The starting design is a nanobody that rests all three of its binding loops on holo-[acyl-carrier-protein] synthase from Acholeplasma laidlawii. Nothing here is measured: structures and outcomes alike are computed.

Target: MIHAIGTDLVELERIKSIGIDRFKDKILNEDEKNEYAKINHENRKLTYLAGRFAVKESLFKCFKAGDKTANYKDFSVLNDSVGAPYVVSKHTSDFVVHITISHTNLYAIAFVVLETKV

Starting nanobody: ELQLVESGGGLVQAGGSLTVSCAASGDTSGDYNMGWSRQAPGKERELVAEISFIGRISYADTVKGRFTISRDNAKNTLYLQMNSLKPEDTAMYYCAASENPVSVGDWHWGQGTQVTVSG

Folding the sequences together gives this model.
């Protein structure tokens, strides 16, 4: 059963305005930073950050204010062995979490579905 | 420790304009979401405007088109420009800041500045 849906659209220029390294340090935890460190191209660093931020913002929209206190680093948004993104977090342990990420040169978007476990 | 001090409140005629300010001091090194809430007598506190650390701005429907939030990071100051004021806008206005994205309990609050709109 679908519990909640969230989406978020992120302008890449806003991340550039903060600074890529500063933004990375705000939103990524250590597991995500290990993935990030393997990226060689600046544009791919930017889209990685935008995608992870969009997923985390989408997850926050799935939770009501006051139901859970969450920081960006409480969610690990990682790639599996075939490159598909997935989420690990104490805040999602009661759910099956489905995510997808898409981007252009200007925007990243994420879509998140929280599904109750059977 | 982050400290927030509001100023600029006062008495204004309906249809008038007023700008309230919030000076941040102390531990200002963080990337804060900042906003303005208001509380009228006998009512619950209402978030009226917010600017996120990434620069996204949102407004309550009751103030859209009339209020403008802005931030001067060099001065560590948050502003709320209020135009076309109505008696219903009479309230204590509070500045707020949080490092966390969505939690009322994590906000740092100021002491407030009174805005009174006479009809």
């Amino acid at each position: 059963m679908i519990h909640a849906i969230g989406t978020d659209l992120v302008e890449l220029e806003r991340i550039k305005s903060i600074g890529i390294d500063r933004f990375k340090d705000k939103i990524l935890n250590e597991d995500e930073k290990n993935e990030y460190a393997k990226i060689n191209h600046e544009n791919r660093k930017l889209t990685y950050l935008a995608g992870r931020f969009a997923v985390k913002e989408s997850l926050f929209k799935c939770f009501k204010a006051g139901d859970k206190t969450a920081n960006y680093k409480d969610f690990s948004v990682l790639n599996d062995s075939v490159g598909a993104p997935y989420v690990v977090s104490k805040h999602t342990s009661d759910f099956v979490v489905h995510i997808t990420i898409s981007h252009t040169n200007l925007y990243a978007i994420a879509f998140v579905v929280l599904e109750t476990k059977v | 420790e982050l400290q927030l001090v509001e100023s600029g409140g006062g008495l204004v005629q309906a249809g008038g304009s007023l700008t309230v300010s919030c000076a941040a001091s102390g531990d200002t090194s963080g990337d804060y979401n900042m906003g303005w809430s208001r509380q009228a007598p006998g009512k619950e506190r209402e978030l009226v405007a917010e600017i996120s650390f990434i620069g996204r701005i949102s407004y309550a429907d009751t103030v859209k088109g009339r209020f403008t939030i802005s931030r001067d990071n060099a001065k560590n100051t948050l502003y709320l420009q209020m135009n076309s004021l109505k008696p219903e806008d009479t309230a204590m206005y509070y500045c707020a800041a949080s490092e966390n994205p969505v939690s009322v309990g994590d906000w740092h609050w100021g002491q407030g500045t009174q805005v009174t709109v006479s009809g």

Residues are numbered sequentially along each chain, without an antibody scheme. In CDR2, the binder's Phe53 and Ile54 lie on a hydrophobic patch around the target's Ile18, Phe23 and Phe53. Binder Ile54 and Gly55 make backbone hydrogen bonds to target Arg14, and binder Arg56 forms salt bridges with target Asp8 and Glu57. In CDR1, Asp31 pairs with target Arg22 and leans on target Lys26. In CDR3, Glu99 also bonds to that lysine, and Pro101 sits against target Phe60 and Tyr72. Each variant is built from, and compared with, the best design so far, called the reference.

Asp31Gln + Arg56Val + Pro101Met is a far poorer predicted binder than the start. Two changes remove the charges behind the salt bridges, and the third replaces a compact ring with a flexible chain. The variant cannot be placed reliably on the target, and any of these losses could be responsible.

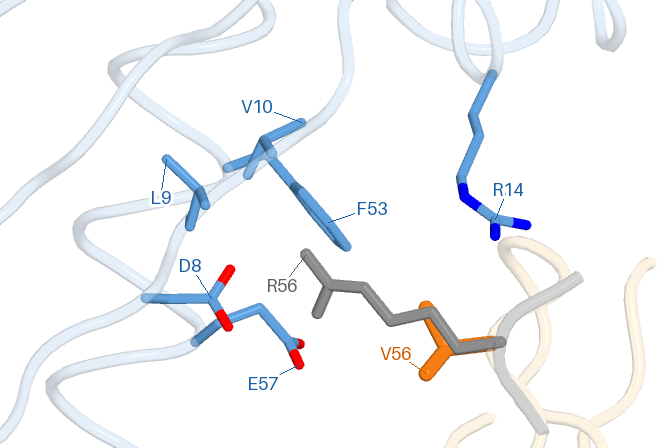
Arg56Val laid onto the reference pose near target Asp8 and Glu57, with the old side chain gray, the new one orange and target residues blue. The close-ups each come from a single predicted structure, whose polar contacts are dashed; the description keeps to bonds found in a majority of the models.

With Phe53Glu + Pro101Phe + Asp106Asn, the modelled interaction gets much weaker, and no dependable binding mode emerges. Binder Asp106 has no steady contact to lose, so the likelier causes are a carboxylate in the hydrophobic patch and a bulky ring in the proline's place.

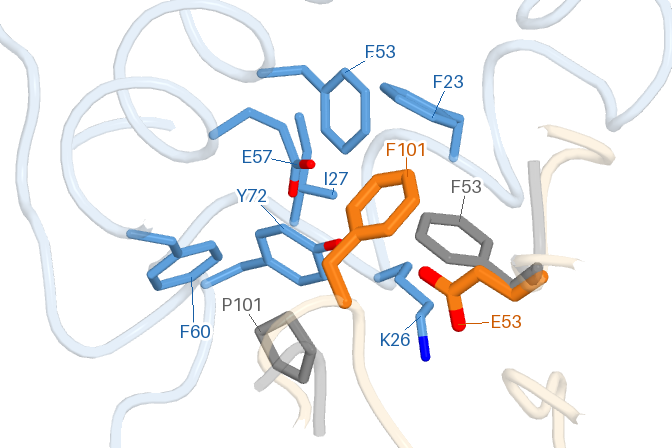
Phe53Glu and Pro101Phe on the reference pose, with target Phe23, Phe53, Phe60 and Tyr72.

For Ser29Asp + Asp31Ile + Val102Trp, predicted binding is greatly improved. Where valine only grazes target Phe60 and Lys68, tryptophan lies against both, reaches target Phe63 and hydrogen-bonds to the Lys68 backbone. An indole suits such a site, offering a broad nonpolar face and a hydrogen bond donor. Binder Asp29 and Tyr32 gain bonds to target Lys26, while Glu99 loses its own and position 31 gives up its salt bridge. The changes share the credit, and this variant becomes the reference.

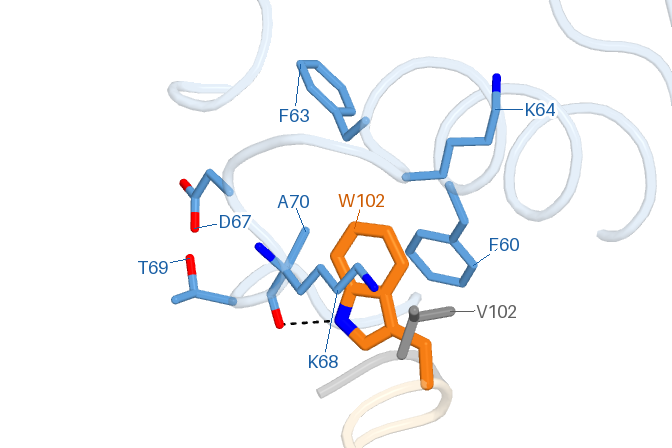
Val102Trp beside target Phe60, Phe63 and Lys68.

Asp29Trp + Gly55Thr + Glu99Tyr is far inferior by the score. The three positions lose their backbone hydrogen bonds, to target Lys26, Arg14 and Asn71 respectively. The binder shifts, and although its new tyrosine settles on target Lys26, its Tyr32 lets go of target Lys26 and Tyr72, apparently a poor exchange.

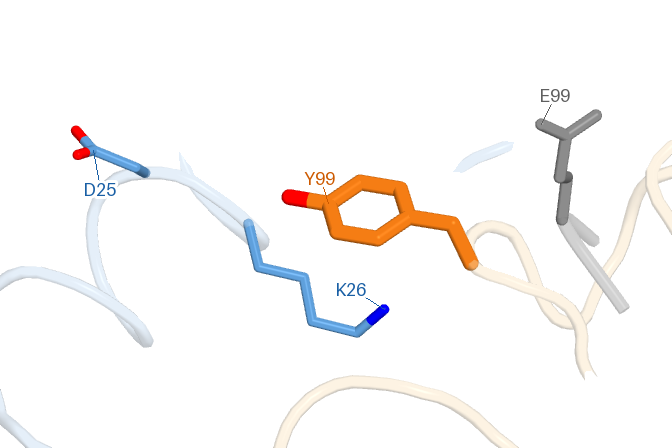
Glu99Tyr near target Asp25 and Lys26.

Ile31Asp + Trp102Leu + Trp107Tyr sharply reduces predicted binding. The salt bridge to target Arg22 returns, but leucine keeps none of the tryptophan's contacts, and binder Tyr107 merely brushes target Thr69. The pose moves, and binder Asp29 and Tyr32 lose their bonds to target Lys26. The restored ion pair does not seem to cover these losses.

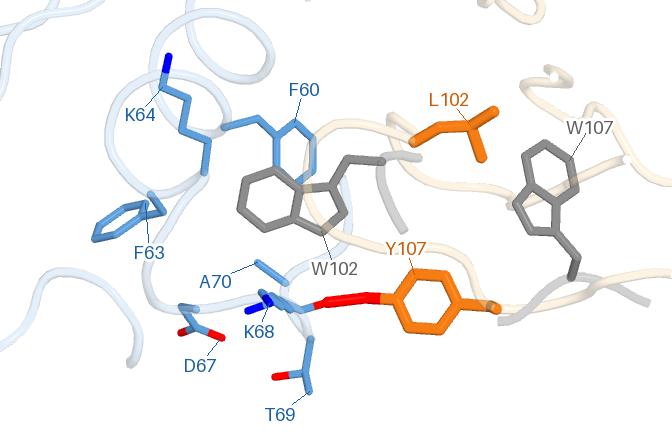
Trp102Leu and Trp107Tyr with target Phe60, Phe63, Lys68 and Thr69.

Ile54Gln + Asn100Tyr + Pro101Thr gives a much poorer predicted binder, whose placement is uncertain. In the reference, Asn100 hardly meets the target, whereas Ile54 and Pro101 both lie against aromatic rings. Making those two positions polar plausibly spoils the fit.

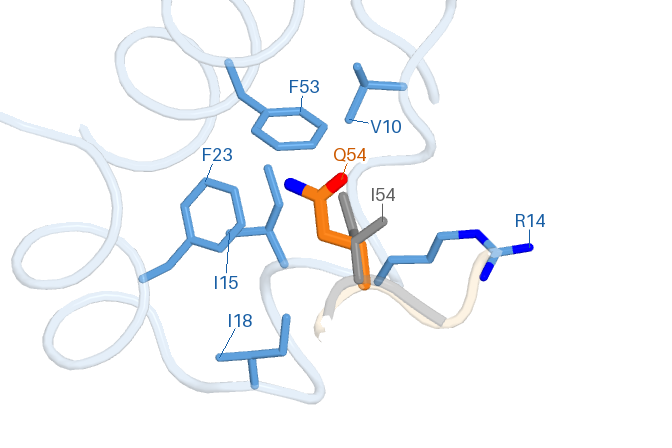
Ile54Gln overlaid on the reference pose, among target Arg14, Ile18, Phe23 and Phe53.

The modelled interaction also gets far weaker with Gly55Ala + Asn100Pro + Pro101Leu. Alanine keeps the bond to target Arg14. The new proline takes over the site on target Phe60, Asn71 and Tyr72, leaving binder Leu101 without a steady partner, and binder Glu99 loses its bond to that asparagine. The site seems to favor proline, but filling it from one position earlier may distort the loop.

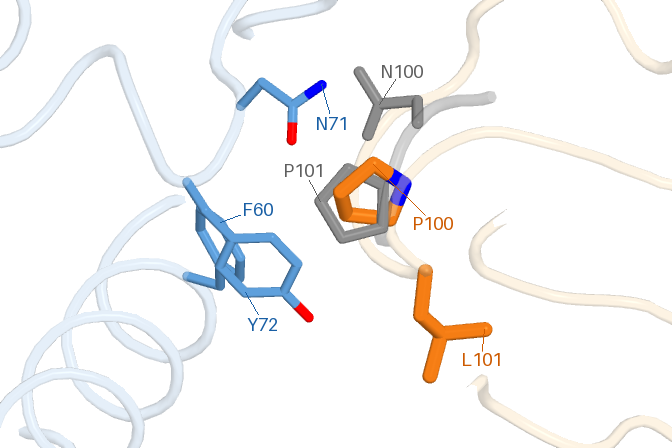
Pro101Leu and Asn100Pro at target Phe60, Asn71 and Tyr72, with the reference laid onto the new pose.

Phe53Tyr + Ile54Leu + Pro101Gln is greatly inferior by the score and yields no trustworthy pose. The CDR2 changes look conservative, yet an added hydroxyl and a moved branch point can both matter in a snug patch. Their effect cannot be separated from the loss of the proline.

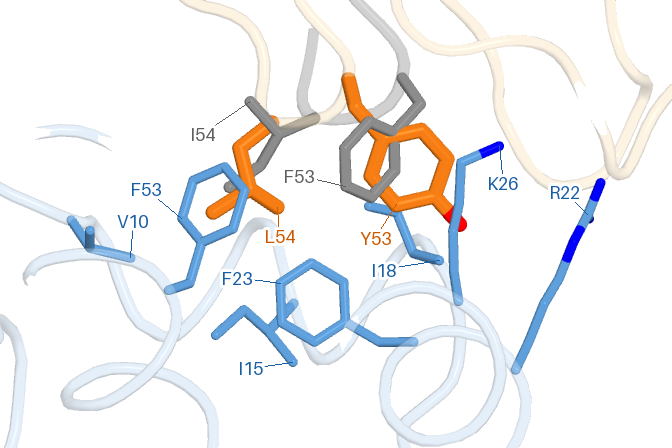
Ile54Leu and Phe53Tyr near target Ile18, Phe23 and Phe53.

Asn33Ile + Glu99Ser + Asn100Thr is a better predicted binder, and all three changes are carried into the new reference. The contacts do not explain the gain: binder position 33 still has no steady partner, Ser99 keeps the backbone bond to target Asn71, and Thr100 only skims that residue.

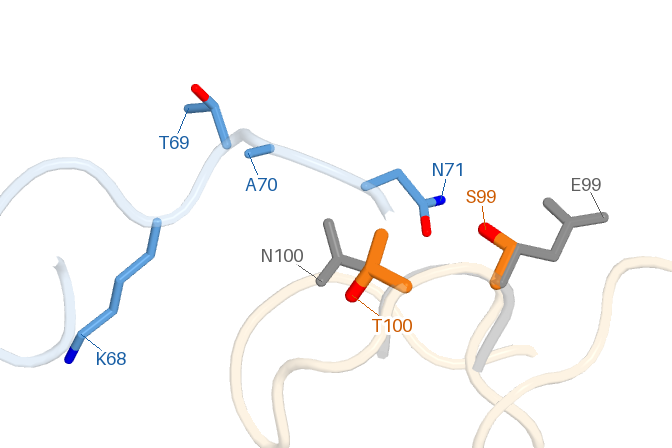
Asn100Thr and Glu99Ser beside the target loop from Lys68 to Asn71.

With Asp29Gln + Tyr32Ser + Phe53Asp, predicted binding is greatly reduced and the binder finds no settled position. Two rings that lie against target Lys26 and Tyr72 disappear together. Aspartate also brings a charge to the hydrophobic patch, where shedding its water is probably costly.

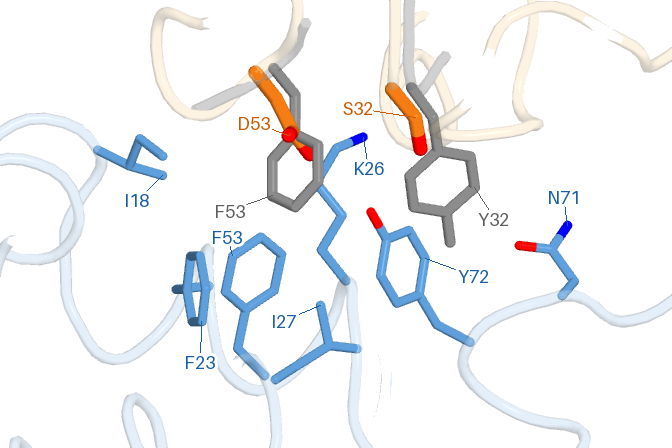
Phe53Asp and Tyr32Ser on the reference pose, with target Phe23, Lys26 and Tyr72.

Tyr32Phe + Ile54Leu + Arg56Asn makes the modelled interaction much weaker. Phenylalanine keeps the packing but has no hydroxyl for the backbone of target Lys26. Leucine loses target Ile18 and Phe23, and the short, neutral asparagine cannot bridge target Asp8 and Glu57. Binder Phe53 and Gly55 each lose a contact too, suggesting that CDR2 loosens as a whole.

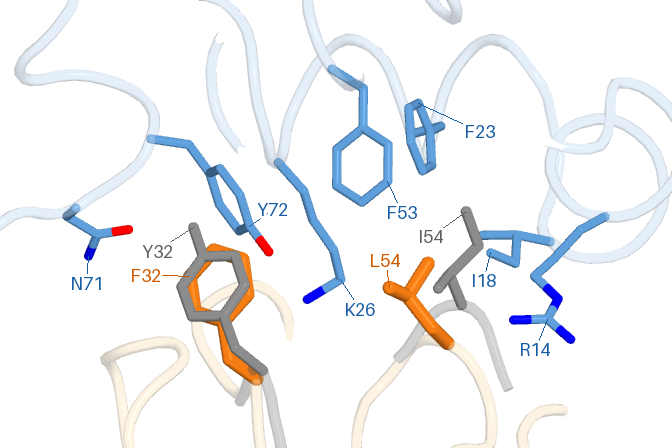
Ile54Leu and Tyr32Phe with target Ile18, Phe23, Lys26 and Tyr72.

Thr28Ala + Gly30Pro + Tyr32Phe is a far poorer predicted binder. Positions 28 and 30 make little or no contact before or after. Binder Phe32 stays on target Tyr72 but parts from target Lys26, as does binder Asp29. The missing hydroxyl may be responsible, as may proline's restriction of the CDR1 backbone.

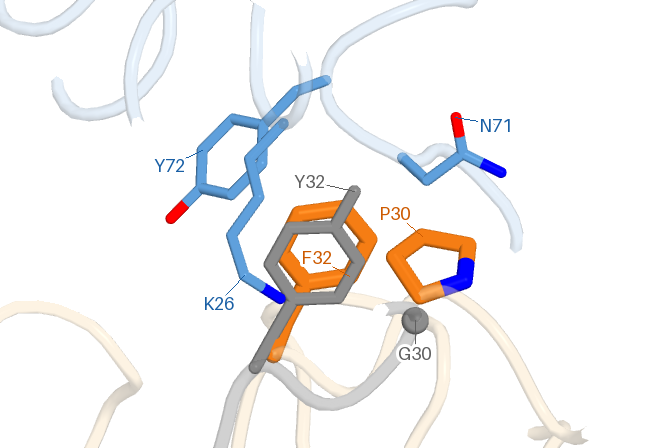
Tyr32Phe and Gly30Pro near target Lys26, Asn71 and Tyr72.

Ile54Glu + Thr100Asn + Trp102Asp is far inferior by the score, with no reliable structure for the complex. Carboxylates replace the nonpolar side chains facing target Phe23 at one site and target Phe60 and Phe63 at the other, which probably undermines both.

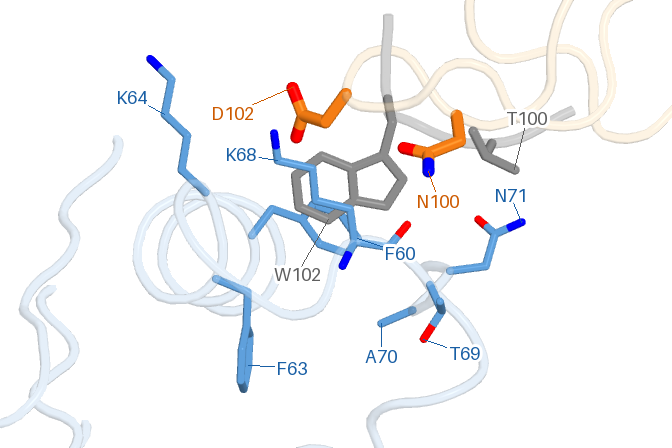
Trp102Asp and Thr100Asn placed on the reference pose, by target Phe60, Phe63, Lys68 and Asn71.

Predicted binding is much reduced by Asp29Asn + Ile54Leu + Val104Gln. Positions 29 and 104 behave as before, but leucine retains only target Phe53 among the isoleucine's partners. Binder Phe53 and Gly55 again lose contacts, and binder Arg71 comes near the like-charged target Arg22. The recurring pattern suggests that leucine's shape seats CDR2 badly, although no variant tests it alone.

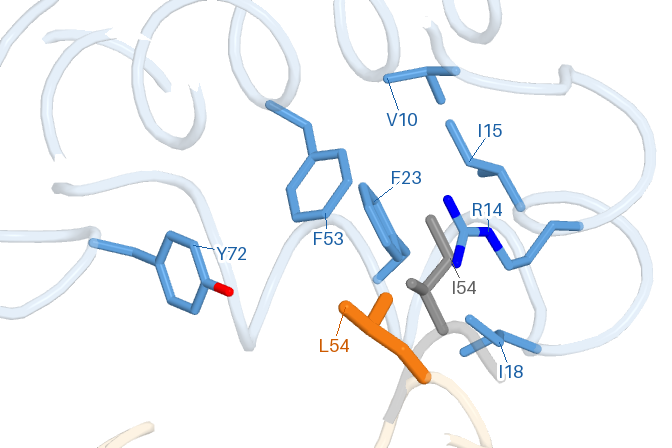
Ile54Leu among target Arg14, Ile18, Phe23 and Phe53.

Ile33Asn + Ser99Glu + Trp102Ile is a poorer predicted binder. The first two changes restore starting residues without altering their contacts. Isoleucine still meets target Phe60 and Lys68, but misses target Phe63 and the indole position's hydrogen bonds to the backbone of target Lys68 and Ala70. That partial fit may explain the decline, though the reversions could contribute.

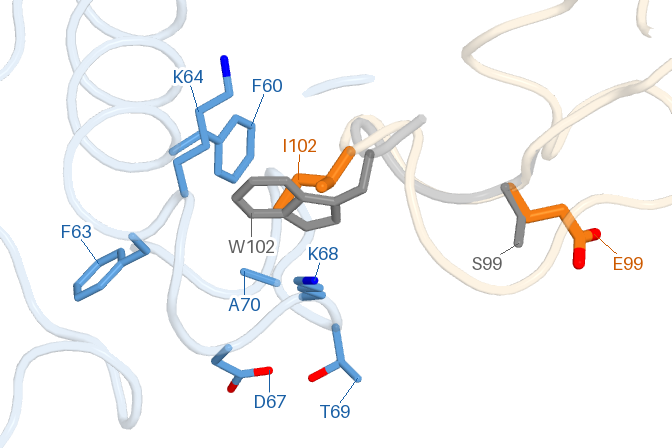
Trp102Ile and Ser99Glu with target Phe60, Phe63, Lys68 and Ala70.

With Gly55Leu + Arg56Tyr + Pro101Trp, the modelled interaction gets far weaker and no pose is convincing. Tyrosine cannot supply the charge that pairs with target Asp8 and Glu57, and large side chains at two compact positions may crowd the interface.

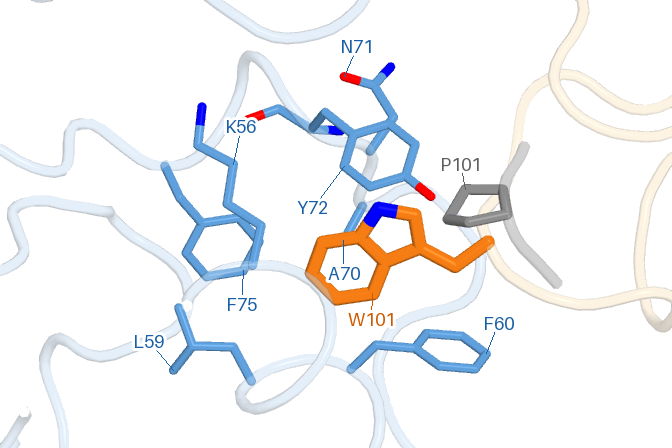
Pro101Trp near target Leu59, Phe60, Asn71 and Tyr72.

Thr28Val + Asp29Pro + Phe53Trp is inferior by the score. Valine makes no steady contact, and proline preserves the backbone bond to target Lys26. Tryptophan adds contact with target Ile27 and a hydrogen bond to target Tyr72, but binder Ile54, Gly55 and Arg56 lose their links to target Phe23, Arg14 and Asp8 respectively. The larger ring appears to gain at its neighbors' expense.

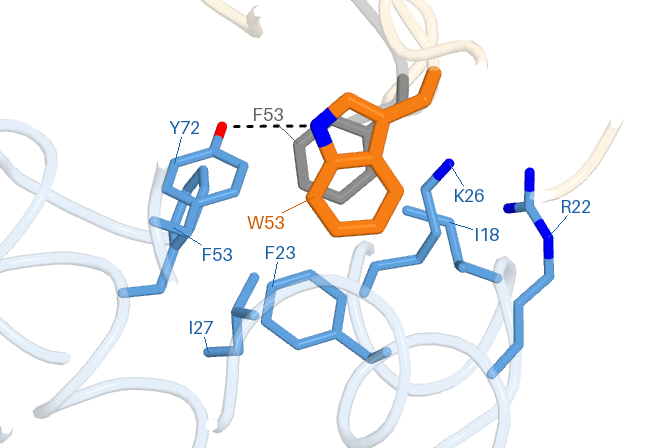
Phe53Trp among target Ile18, Phe23, Ile27 and Tyr72.

Phe53Gly + Gly55Leu + Trp102Glu greatly reduces predicted binding and leaves the binder's position unresolved. Both hydrophobic sites lose their aromatic partner, one to a gap and the other to a charge, which is probably damaging whatever the leucine does.

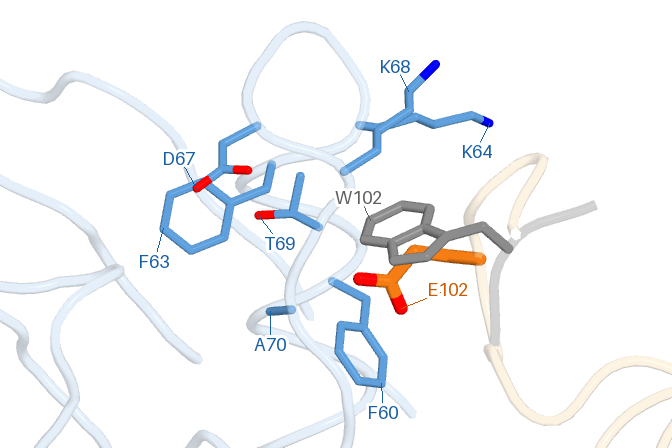
Trp102Glu superposed on the reference pose, beside target Phe60, Phe63 and Lys68.

Thr28Trp + Ile54Tyr + Ser99His leaves predicted binding essentially unchanged, and the reference stays. Tyrosine still lies against target Arg14, Phe23 and Phe53, trading target Ile18 and the Arg14 hydrogen bond for target Val10 and a bond to the backbone of target Glu11. Binder Trp28 has no steady contact, and His99 loses the bond to target Asn71. Gains and losses may roughly cancel.

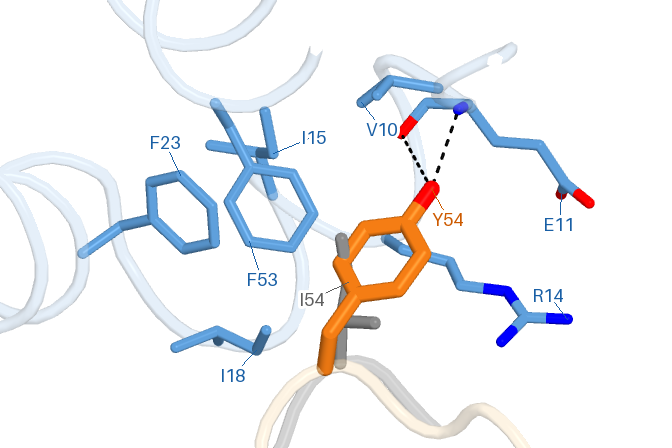
Ile54Tyr with target Val10, Glu11, Arg14 and Phe23.

The best design overall is Ser29Asp + Asp31Ile + Asn33Ile + Glu99Ser + Asn100Thr + Val102Trp. It is a far better predicted binder than the start, and its interface is modelled with moderate confidence.

Final nanobody: ELQLVESGGGLVQAGGSLTVSCAASGDTDGIYIMGWSRQAPGKERELVAEISFIGRISYADTVKGRFTISRDNAKNTLYLQMNSLKPEDTAMYYCAASSTPWSVGDWHWGQGTQVTVSG

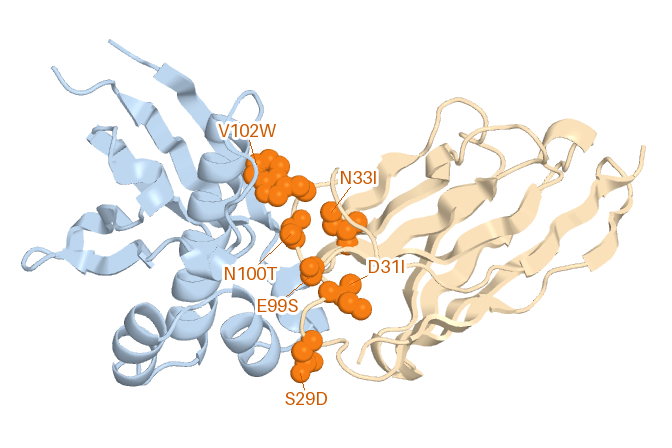
The final complex, with the target pale blue, the binder pale orange and side chains that differ from the start as orange spheres.

The predictions favor a binder that covers two hydrophobic sites on this target. The first, around target Ile18, Phe23 and Phe53, takes phenylalanine at binder position 53 and isoleucine at 54, where tyrosine also appears tolerable. The second, around target Phe60, Phe63 and Tyr72, takes a compact proline at 101 and a tryptophan at 102 that also bonds to the adjoining target loop. Polar contacts border these sites: binder Tyr32 and the backbone at 29 and 31 hold target Lys26, a small Gly55 meets target Arg14, a positive Arg56 pairs with target Asp8 and Glu57, and the backbone at 99 meets target Asn71.

The predictions disfavor acidic residues at binder positions 53, 54 and 102, leucine at 54, smaller aliphatic residues at 102, and replacement of Tyr32, Phe53, Gly55, Arg56 or Pro101. The salt bridge to target Arg22 appears dispensable. Because every variant combines several changes, each of these preferences is an inference from the contacts and outcomes taken together.